The target is a DUF3168 domain-containing protein from Bordetella, or possibly one domain of it: MNQWEVQVAIYQRLTTDAPVVSLVGTRVYDDVPQNTVFPYIVIGEASAVEWSQDCGLGADTDVVIHVWDRPSQAGGPQGRKRTKQILQAVYESLHRYNLPIDDTYCVDLQATFQETFLDPDGITRHGVIRFRLLTTYS

The starting design is a 73-residue minibinder: RRRLRLNRKEAIEEFFSIFGGALKTYAKQYGPDPEFGKFYKSKSEEAKREYYELMAKRYPEVVKRFEEFYGVR

Predicted starting complex, target first:
């Protein structure tokens, strides 16, 4: 199972899906640049377990997407409105989406866990959303 | 959908797989955080347990919701 093709596919989806782009532009990274403008998305490193079936091999891949934002005037009770909007857009962009991946069939892509909180600096909002991706080789 | 109740060791690993990825970004965006910085360099079982315990102390509501979702203990 190749982490690169998965990361490329997720990157391409998030940077071309209008609801996501309207919130973060193209600020979707796997390695965050120094002094990056908020808000932005980080695609975490994928972790895969090989999955085999009668007709071939596949993978059960875990991917975590991170969101960071600093909305000094954000709405909502804890000022996390935009962070939650970005998480919802990522959820809708990927959850159960038939993600095109080179030489691989996307069997299923599901959000499993998500959370928001205030980072240790007391000002940066952080969101996480976890996906399970099940694939087979084509 | 939750299928299994996690024991403590499994919970520590699962928690790190979700939240531990932030440590690299913290180093890039904020420089080393003294409280969290030590965990970026180590992925030992001890370091993951200490990170879980620190997150539970710092973000008790987040850890509580994680534990409810995964059926911990």
């Amino acid at each position: 199972m190749n982490q690169w093709e998965v990361q490329v596919a997720i990157y391409q989806r998030l940077t071309t899906d209008a609801p996501v782009v309207s919130l973060v532009g193209t600020r979707v990274y796997d390695d965050v640049p120094q002094n990056t403008v908020f808000p932005y998305i980080v695609i975490g490193e994928a972790s895969a377990v090989e999955w085999s079936q009668d007709c071939g091999l596949g993978a059960d891949t875990d991917v975590v997407i991170h969101v960071w934002d600093r909305p000094s005037q954000a709405g909502g009770p804890q000022g996390r409105k935009r962070t939650k909007q970005i998480l919802q857009a990522v959820y809708e962009s990927l959850h159960r989406y038939n993600l095109p991946i080179d030489d691989t069939y996307c069997v299923d892509l599901q959000a499993t866990f998500q959370e928001t909180f205030l980072d240790p600096d007391g000002i940066t909002r952080h969101g996480v959303i976890r996906f399970r991706l099940l694939t087979t080789y084509s | 959908r939750r299928r299994l109740r996690l024991n403590r060791k499994e919970a520590i690993e699962e928690f790190f797989s979700i939240f531990g990825g932030a440590l690299k970004t913290y180093a890039k965006q904020y420089g080393p955080d003294p409280e969290f910085g030590k965990f970026y360099k180590s992925k030992s079982e001890e370091a993951k347990r200490e990170y879980y315990e620190l997150m539970a102390k710092r973000y008790p509501e987040v850890v509580k919701r994680f534990e409810e979702f995964y059926g911990v203990r």

The site is a face of the target's beta sheet, including W68, F113, F117, V128 and R130, bordered by loops that carry D31 and P120. The binder meets it mainly through helices 1 and 4. All structures and outcomes here come from computational prediction, and none is measured. Each mutant is compared with the baseline, the best design up to that point, and mutations always refer to the binder.

We begin with L23V/F39Y/R58Y. L23 and F39 have no regular partner on the target, while R58, in helix 3, rests against the target's P120 and hydrogen-bonds to its backbone. The result is a predicted loss. None of the new side chains holds a contact, and binder Y26 trades its hydrogen bonds to target D119 and H126 for one to D121. A tyrosine ring may be unable to follow the flexible arginine to that loop.

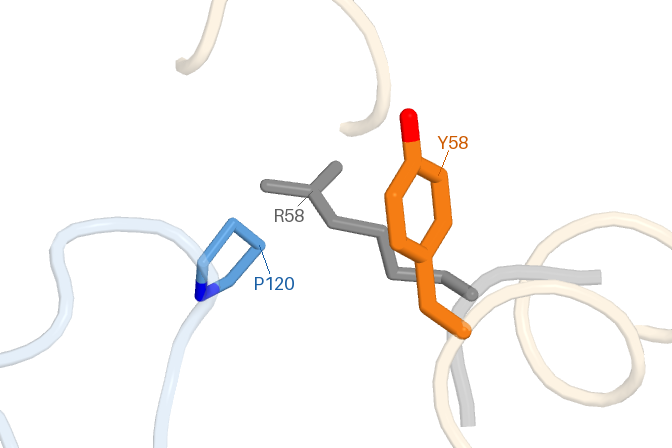
R58Y beside target P120, with the old side chain gray, the new one orange and target residues blue. The close-ups each come from a single predicted structure, whose polar contacts are dashed; the text follows the consensus of the predictions, so the two can differ.

In Q29D/M55A/F69R, the original Q29 hydrogen-bonds to the backbone of target P33 and leans on target Y40. M55 covers the target's F117, and F69 lies against its T112 and F113. A large predicted loss follows, and the mutant cannot be placed reliably. Shortening the methionine and putting charges beside aromatic surfaces could each contribute.

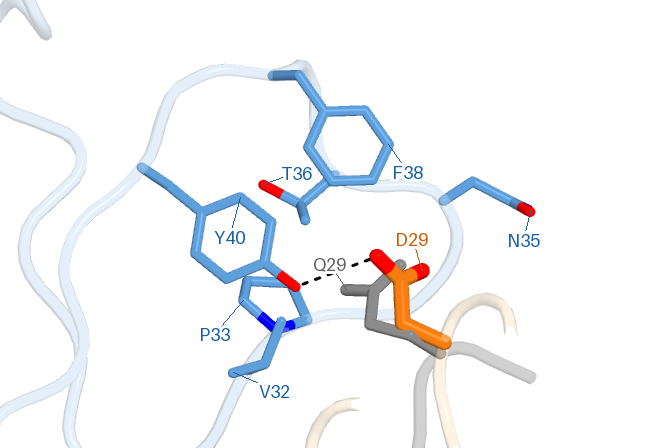
Q29D with target V32, P33, N35, T36, F38 and Y40.

K28Q/Y59K/R65K alters two salt bridges, from K28 to target D31 and from R65 to target E115. Y59, in the loop before helix 4, contacts target F117 and L118 and hydrogen-bonds to the L118 backbone. This mutant gives a predicted loss. K65 keeps its bridge and K59 the hydrogen bond, but Q28 only grazes target Q34. The missing charge pair and ring contacts are plausible causes.

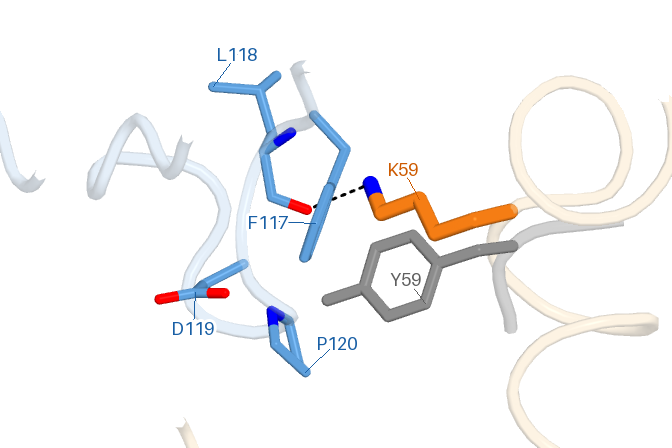
Y59K with target F117, L118, D119 and P120.

L23A/Y59H shortens a leucine that makes no regular target contact and replaces the tyrosine beside target F117 and L118. The outcome is a predicted loss. H59 reproduces the tyrosine's contacts, although binder Q29 gives up its hydrogen bond to target P33. The contacts at the mutated positions do not explain the result.

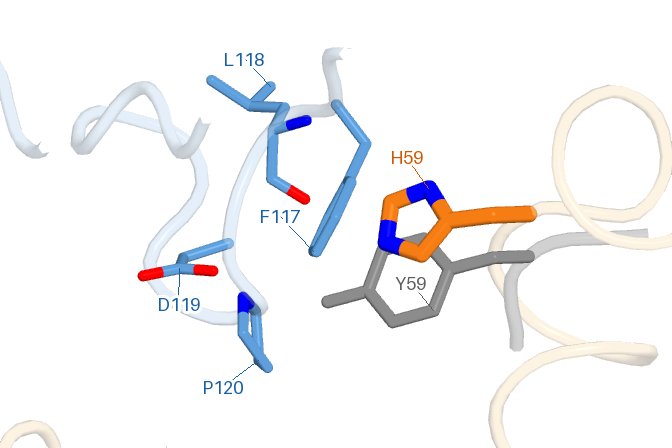
Y59H with target F117, L118, D119 and P120.

I18L/Y70E concerns the area around target R130. I18 sits against F113, V128 and R130 of the target, and Y70 touches F113 while hydrogen-bonding to R130. The predicted loss is large. L18 retains its partners and adds target V64, and E70 forms a salt bridge with R130 but leaves F113. A new charge pair may be poor compensation for aromatic contact, though the leucine could share responsibility.

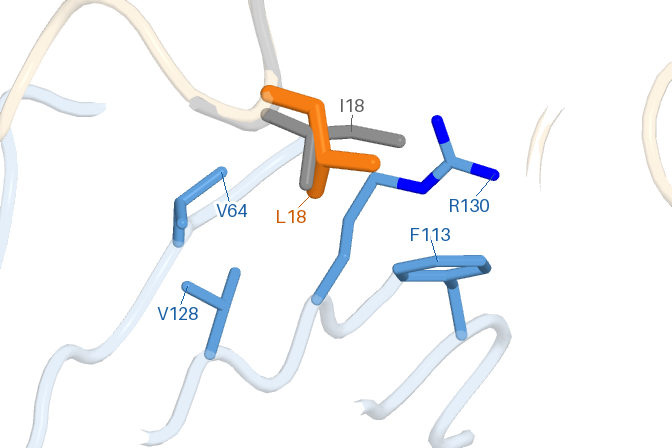
I18L among target V64, F113, V128 and R130.

In D33P/R58Y/F69Q, the original D33 brushes target P120, R58 hydrogen-bonds to that residue's backbone, and F69 covers target T112 and F113. Together the mutations bring a large predicted loss. Q69 stays against F113 and adds a hydrogen bond to the T112 backbone, but binder P33 and Y58 make no lasting contact. A weaker hold on the P120 loop may be part of the cost.

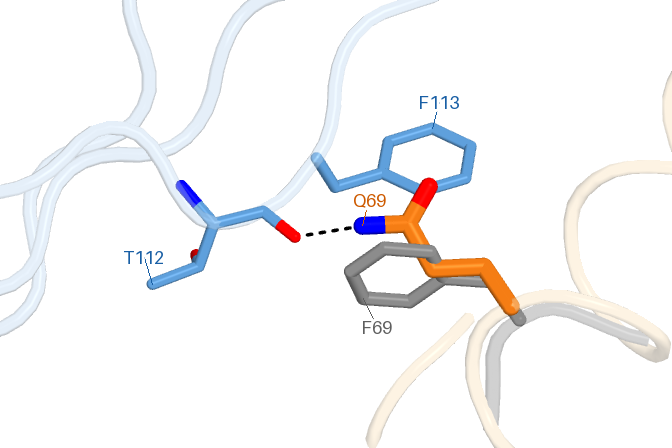
F69Q with target T112 and F113.

G21A/K28N/F66L changes a glycine just within reach of target H66, the lysine paired with target D31, and a phenylalanine against target F113. There is a large predicted loss, with no dependable binding arrangement. Asparagine cannot form the salt bridge, leucine lacks the ring, and even a methyl group might crowd position 21. Their effects cannot be separated.

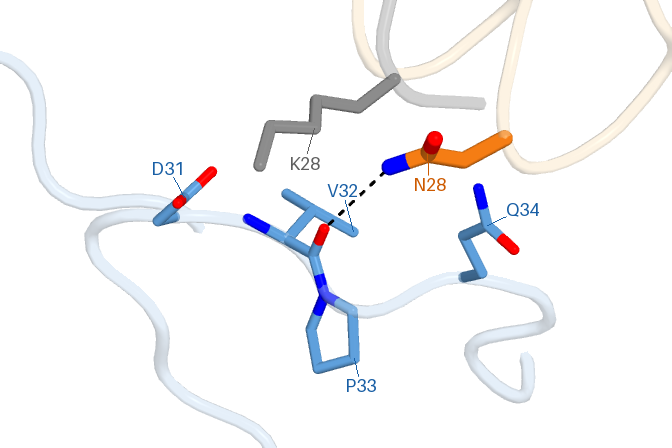
K28N with target D31, V32, P33 and Q34.

E14R/F66V reverses the charge of the glutamate paired with target R130 and shrinks the side chain that meets target F113. This too is a large predicted loss, and the binder's placement becomes uncertain. An arginine at 14 would probably repel R130, while valine would cover less of F113.

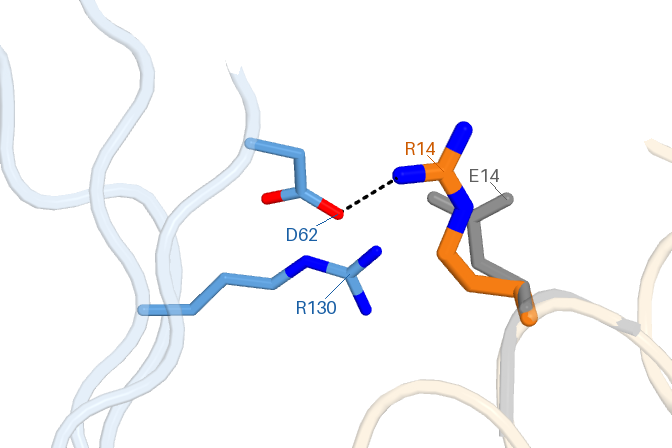
E14R near target D62 and R130.

K24I/R58F replaces a lysine that skims target D31 and the arginine bonded to the target's P120 backbone. A predicted loss results. Neither new residue stays in touch with the target, and binder Y26 shifts its hydrogen bonding just as it does in L23V/F39Y/R58Y. The shared pattern suggests that an aromatic ring at 58 unsettles the fit along this loop.

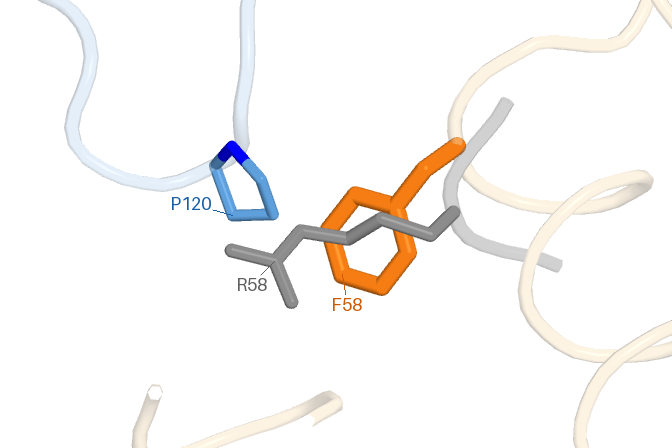
R58F beside target P120.

In S17A/Q29I/F69H, the original S17 lightly contacts target V64 and R130, Q29 meets target P33 and Y40, and F69 meets target T112 and F113. The mutant shows a predicted gain and becomes the baseline. A17 remains marginal, I29 settles against target W68, and H69 hydrogen-bonds to the T112 backbone while still touching F113. Binder Y30 also engages target D121, while Y26 releases D119. Nonpolar contact with tryptophan may help, as may a ring that can hydrogen-bond, but no mutation is tested alone. Q69 makes the same contacts as H69 in a losing mutant, so those contacts do not guarantee a gain.

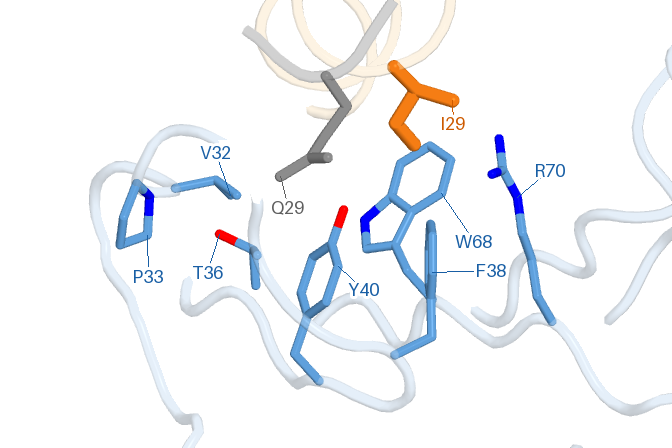
Q29I with target V32, P33, T36, F38, Y40, W68 and R70.

F19D/I29Y/Y70R starts from this new baseline, where F19 nestles among target F113, E115, F117 and V128, I29 touches target W68, and Y70 meets target F113 and R130. The change is a large predicted loss, leaving no trustworthy model of the complex. Aspartate would bury a charge in a mostly nonpolar patch, and an arginine at binder position 70 would face R130. The bulkier Y29 may also fit poorly.

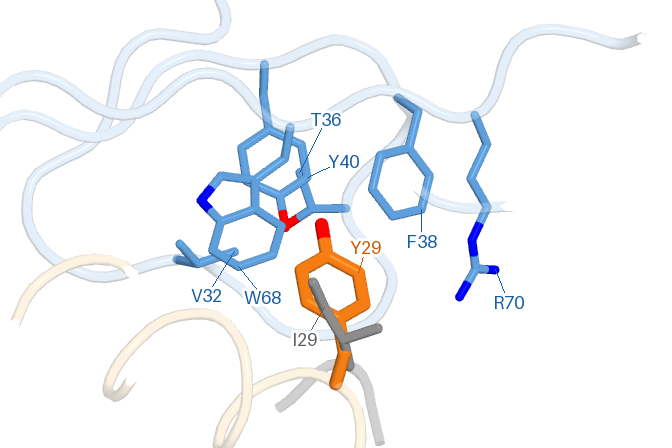
I29Y laid onto the earlier design's pose, with target V32, T36, F38, Y40, W68 and R70.

E14A/A22S/F66H involves the salt bridge to target R130, an alanine against target W68, and the phenylalanine against target F113. The prediction is a large loss, again without a reliable placement. Removing the charge pair while making nonpolar contacts more polar probably weakens several parts of the interface at once.

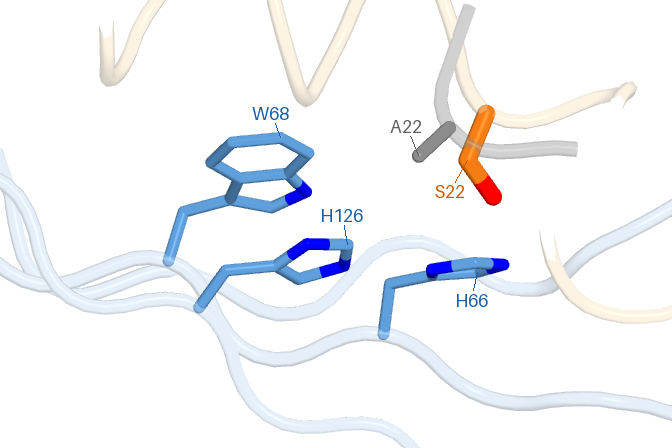
A22S laid onto the earlier design's pose, with target H66, W68 and H126.

In G21M/K28L, the original glycine lies at the fringe of target H66. K28 pairs with target D31 and, in this baseline, also touches target V32 and hydrogen-bonds to its backbone. The mutant suffers a large predicted loss. M21 makes little more contact than glycine, and L28 only brushes V32. Leucine cannot replace the lysine's polar bonds, a likely cost that the methionine does not offset.

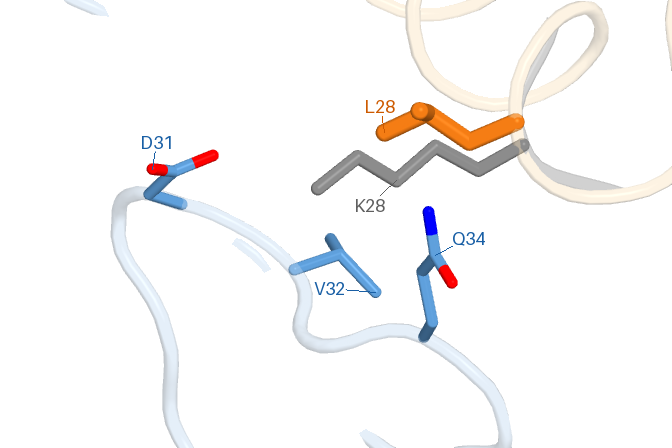
K28L with target D31, V32 and Q34.

E13R/Y40A changes binder residues in helices 1 and 2, neither in regular contact with the target. It yields a predicted gain and is carried forward as the baseline. The new side chains also stay clear, but binder T25 regains target V32 and Y26 regains target D119, while Y30 loses its hydrogen bond to target D121. The effect is presumably indirect, perhaps through the way the helices sit.

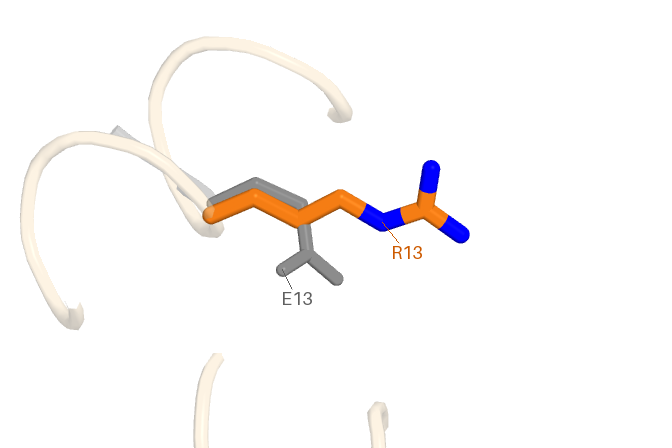
E13R, with no target residue close enough to be drawn.

R49E/Y59H reverses a helix 3 charge that has no target partner and replaces the tyrosine against target F117 and L118. Here there is a predicted loss. H59 preserves the tyrosine's contacts, including the backbone hydrogen bond. Binder Y30 recovers its bond to target D121, and Y26 loses close contact with target H126. These small shifts offer no clear explanation.

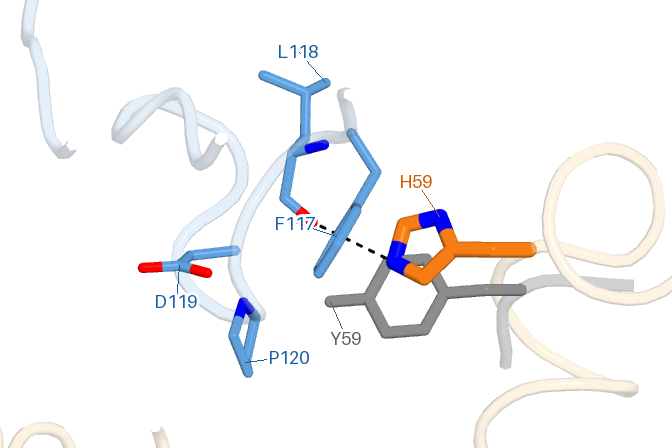
Y59H near target F117, L118, D119 and P120.

In E14R/I18V/V62G, the original E14 pairs with target R130, I18 touches target F113, V128 and R130, and V62 rests on target E115 and F117. A large loss is predicted, and no credible complex emerges. Repulsion from R130 is again a likely factor. The smaller residues would also cover less of the sheet, and glycine may loosen helix 4.

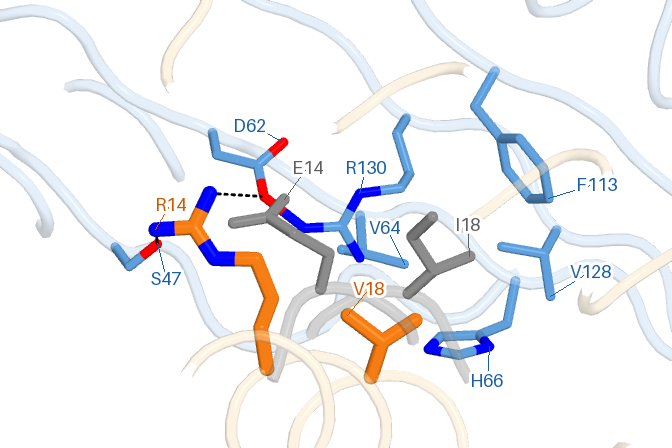
I18V and E14R with target S47, D62, V64, H66, F113, V128 and R130.

L23A/P34S/Y59H combines mutations at L23 and P34, which lack regular target contacts, with replacement of the tyrosine against target F117 and L118. It produces a predicted gain and becomes the baseline. A23 and S34 stay off the target, while H59 leaves L118 and lies against F117, D119 and P120. Binder Y30 hydrogen-bonds to target D121 and T124, though I18 loses target V128. Since L23A/Y59H gives a loss in the starting design, the difference may lie in a more flexible loop at S34 or in the mutations adopted since then.

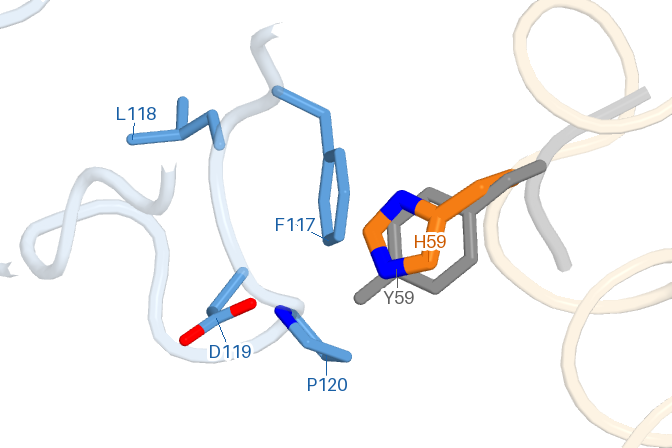
Y59H alongside target F117, L118, D119 and P120.

This last baseline is the best design overall. It carries E13R/S17A/L23A/Q29I/P34S/Y40A/Y59H/F69H and shows a large predicted gain over the start, with a confidently modelled interface.

Its sequence is: RRRLRLNRKEAIREFFAIFGGAAKTYAKIYGPDSEFGKFAKSKSEEAKREYYELMAKRHPEVVKRFEEHYGVR

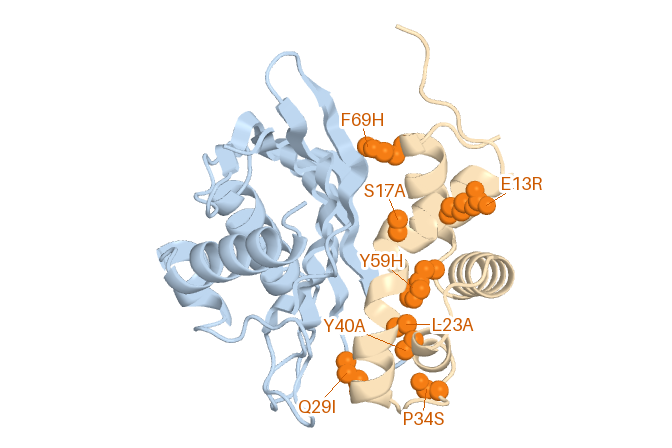
The final complex, with the target pale blue, the binder pale orange and side chains that differ from the start as orange spheres.

The predictions favor a binder that covers the target's exposed aromatic residues with nonpolar side chains. Binder I18, F19, F66 and Y70 surround target F113, while F19, M55 and V62 cover target F117. Binder A22, T25, Y26 and I29 lie against target W68. Every mutant that replaces F19, F66 or Y70 shows a large predicted loss, although each carries other mutations too.

Around this core, the predictions favor complementary charges and hydrogen bonds: binder E14 for target R130, K28 for target D31, and a positive residue at 65 for target E115. The target's loop from D119 to T124 is met by the hydroxyls of binder Y26 and Y30 and by R58. Histidine can serve at 69 and, in some backgrounds, at 59. The changes to avoid, on this evidence, are removing or reversing the charges at 14 and 28, placing an aromatic ring at 58, enlarging G21, and introducing charged or smaller residues into the nonpolar core. Positions away from the target also appear to influence the fit, so each mutation needs judging in the design that carries it.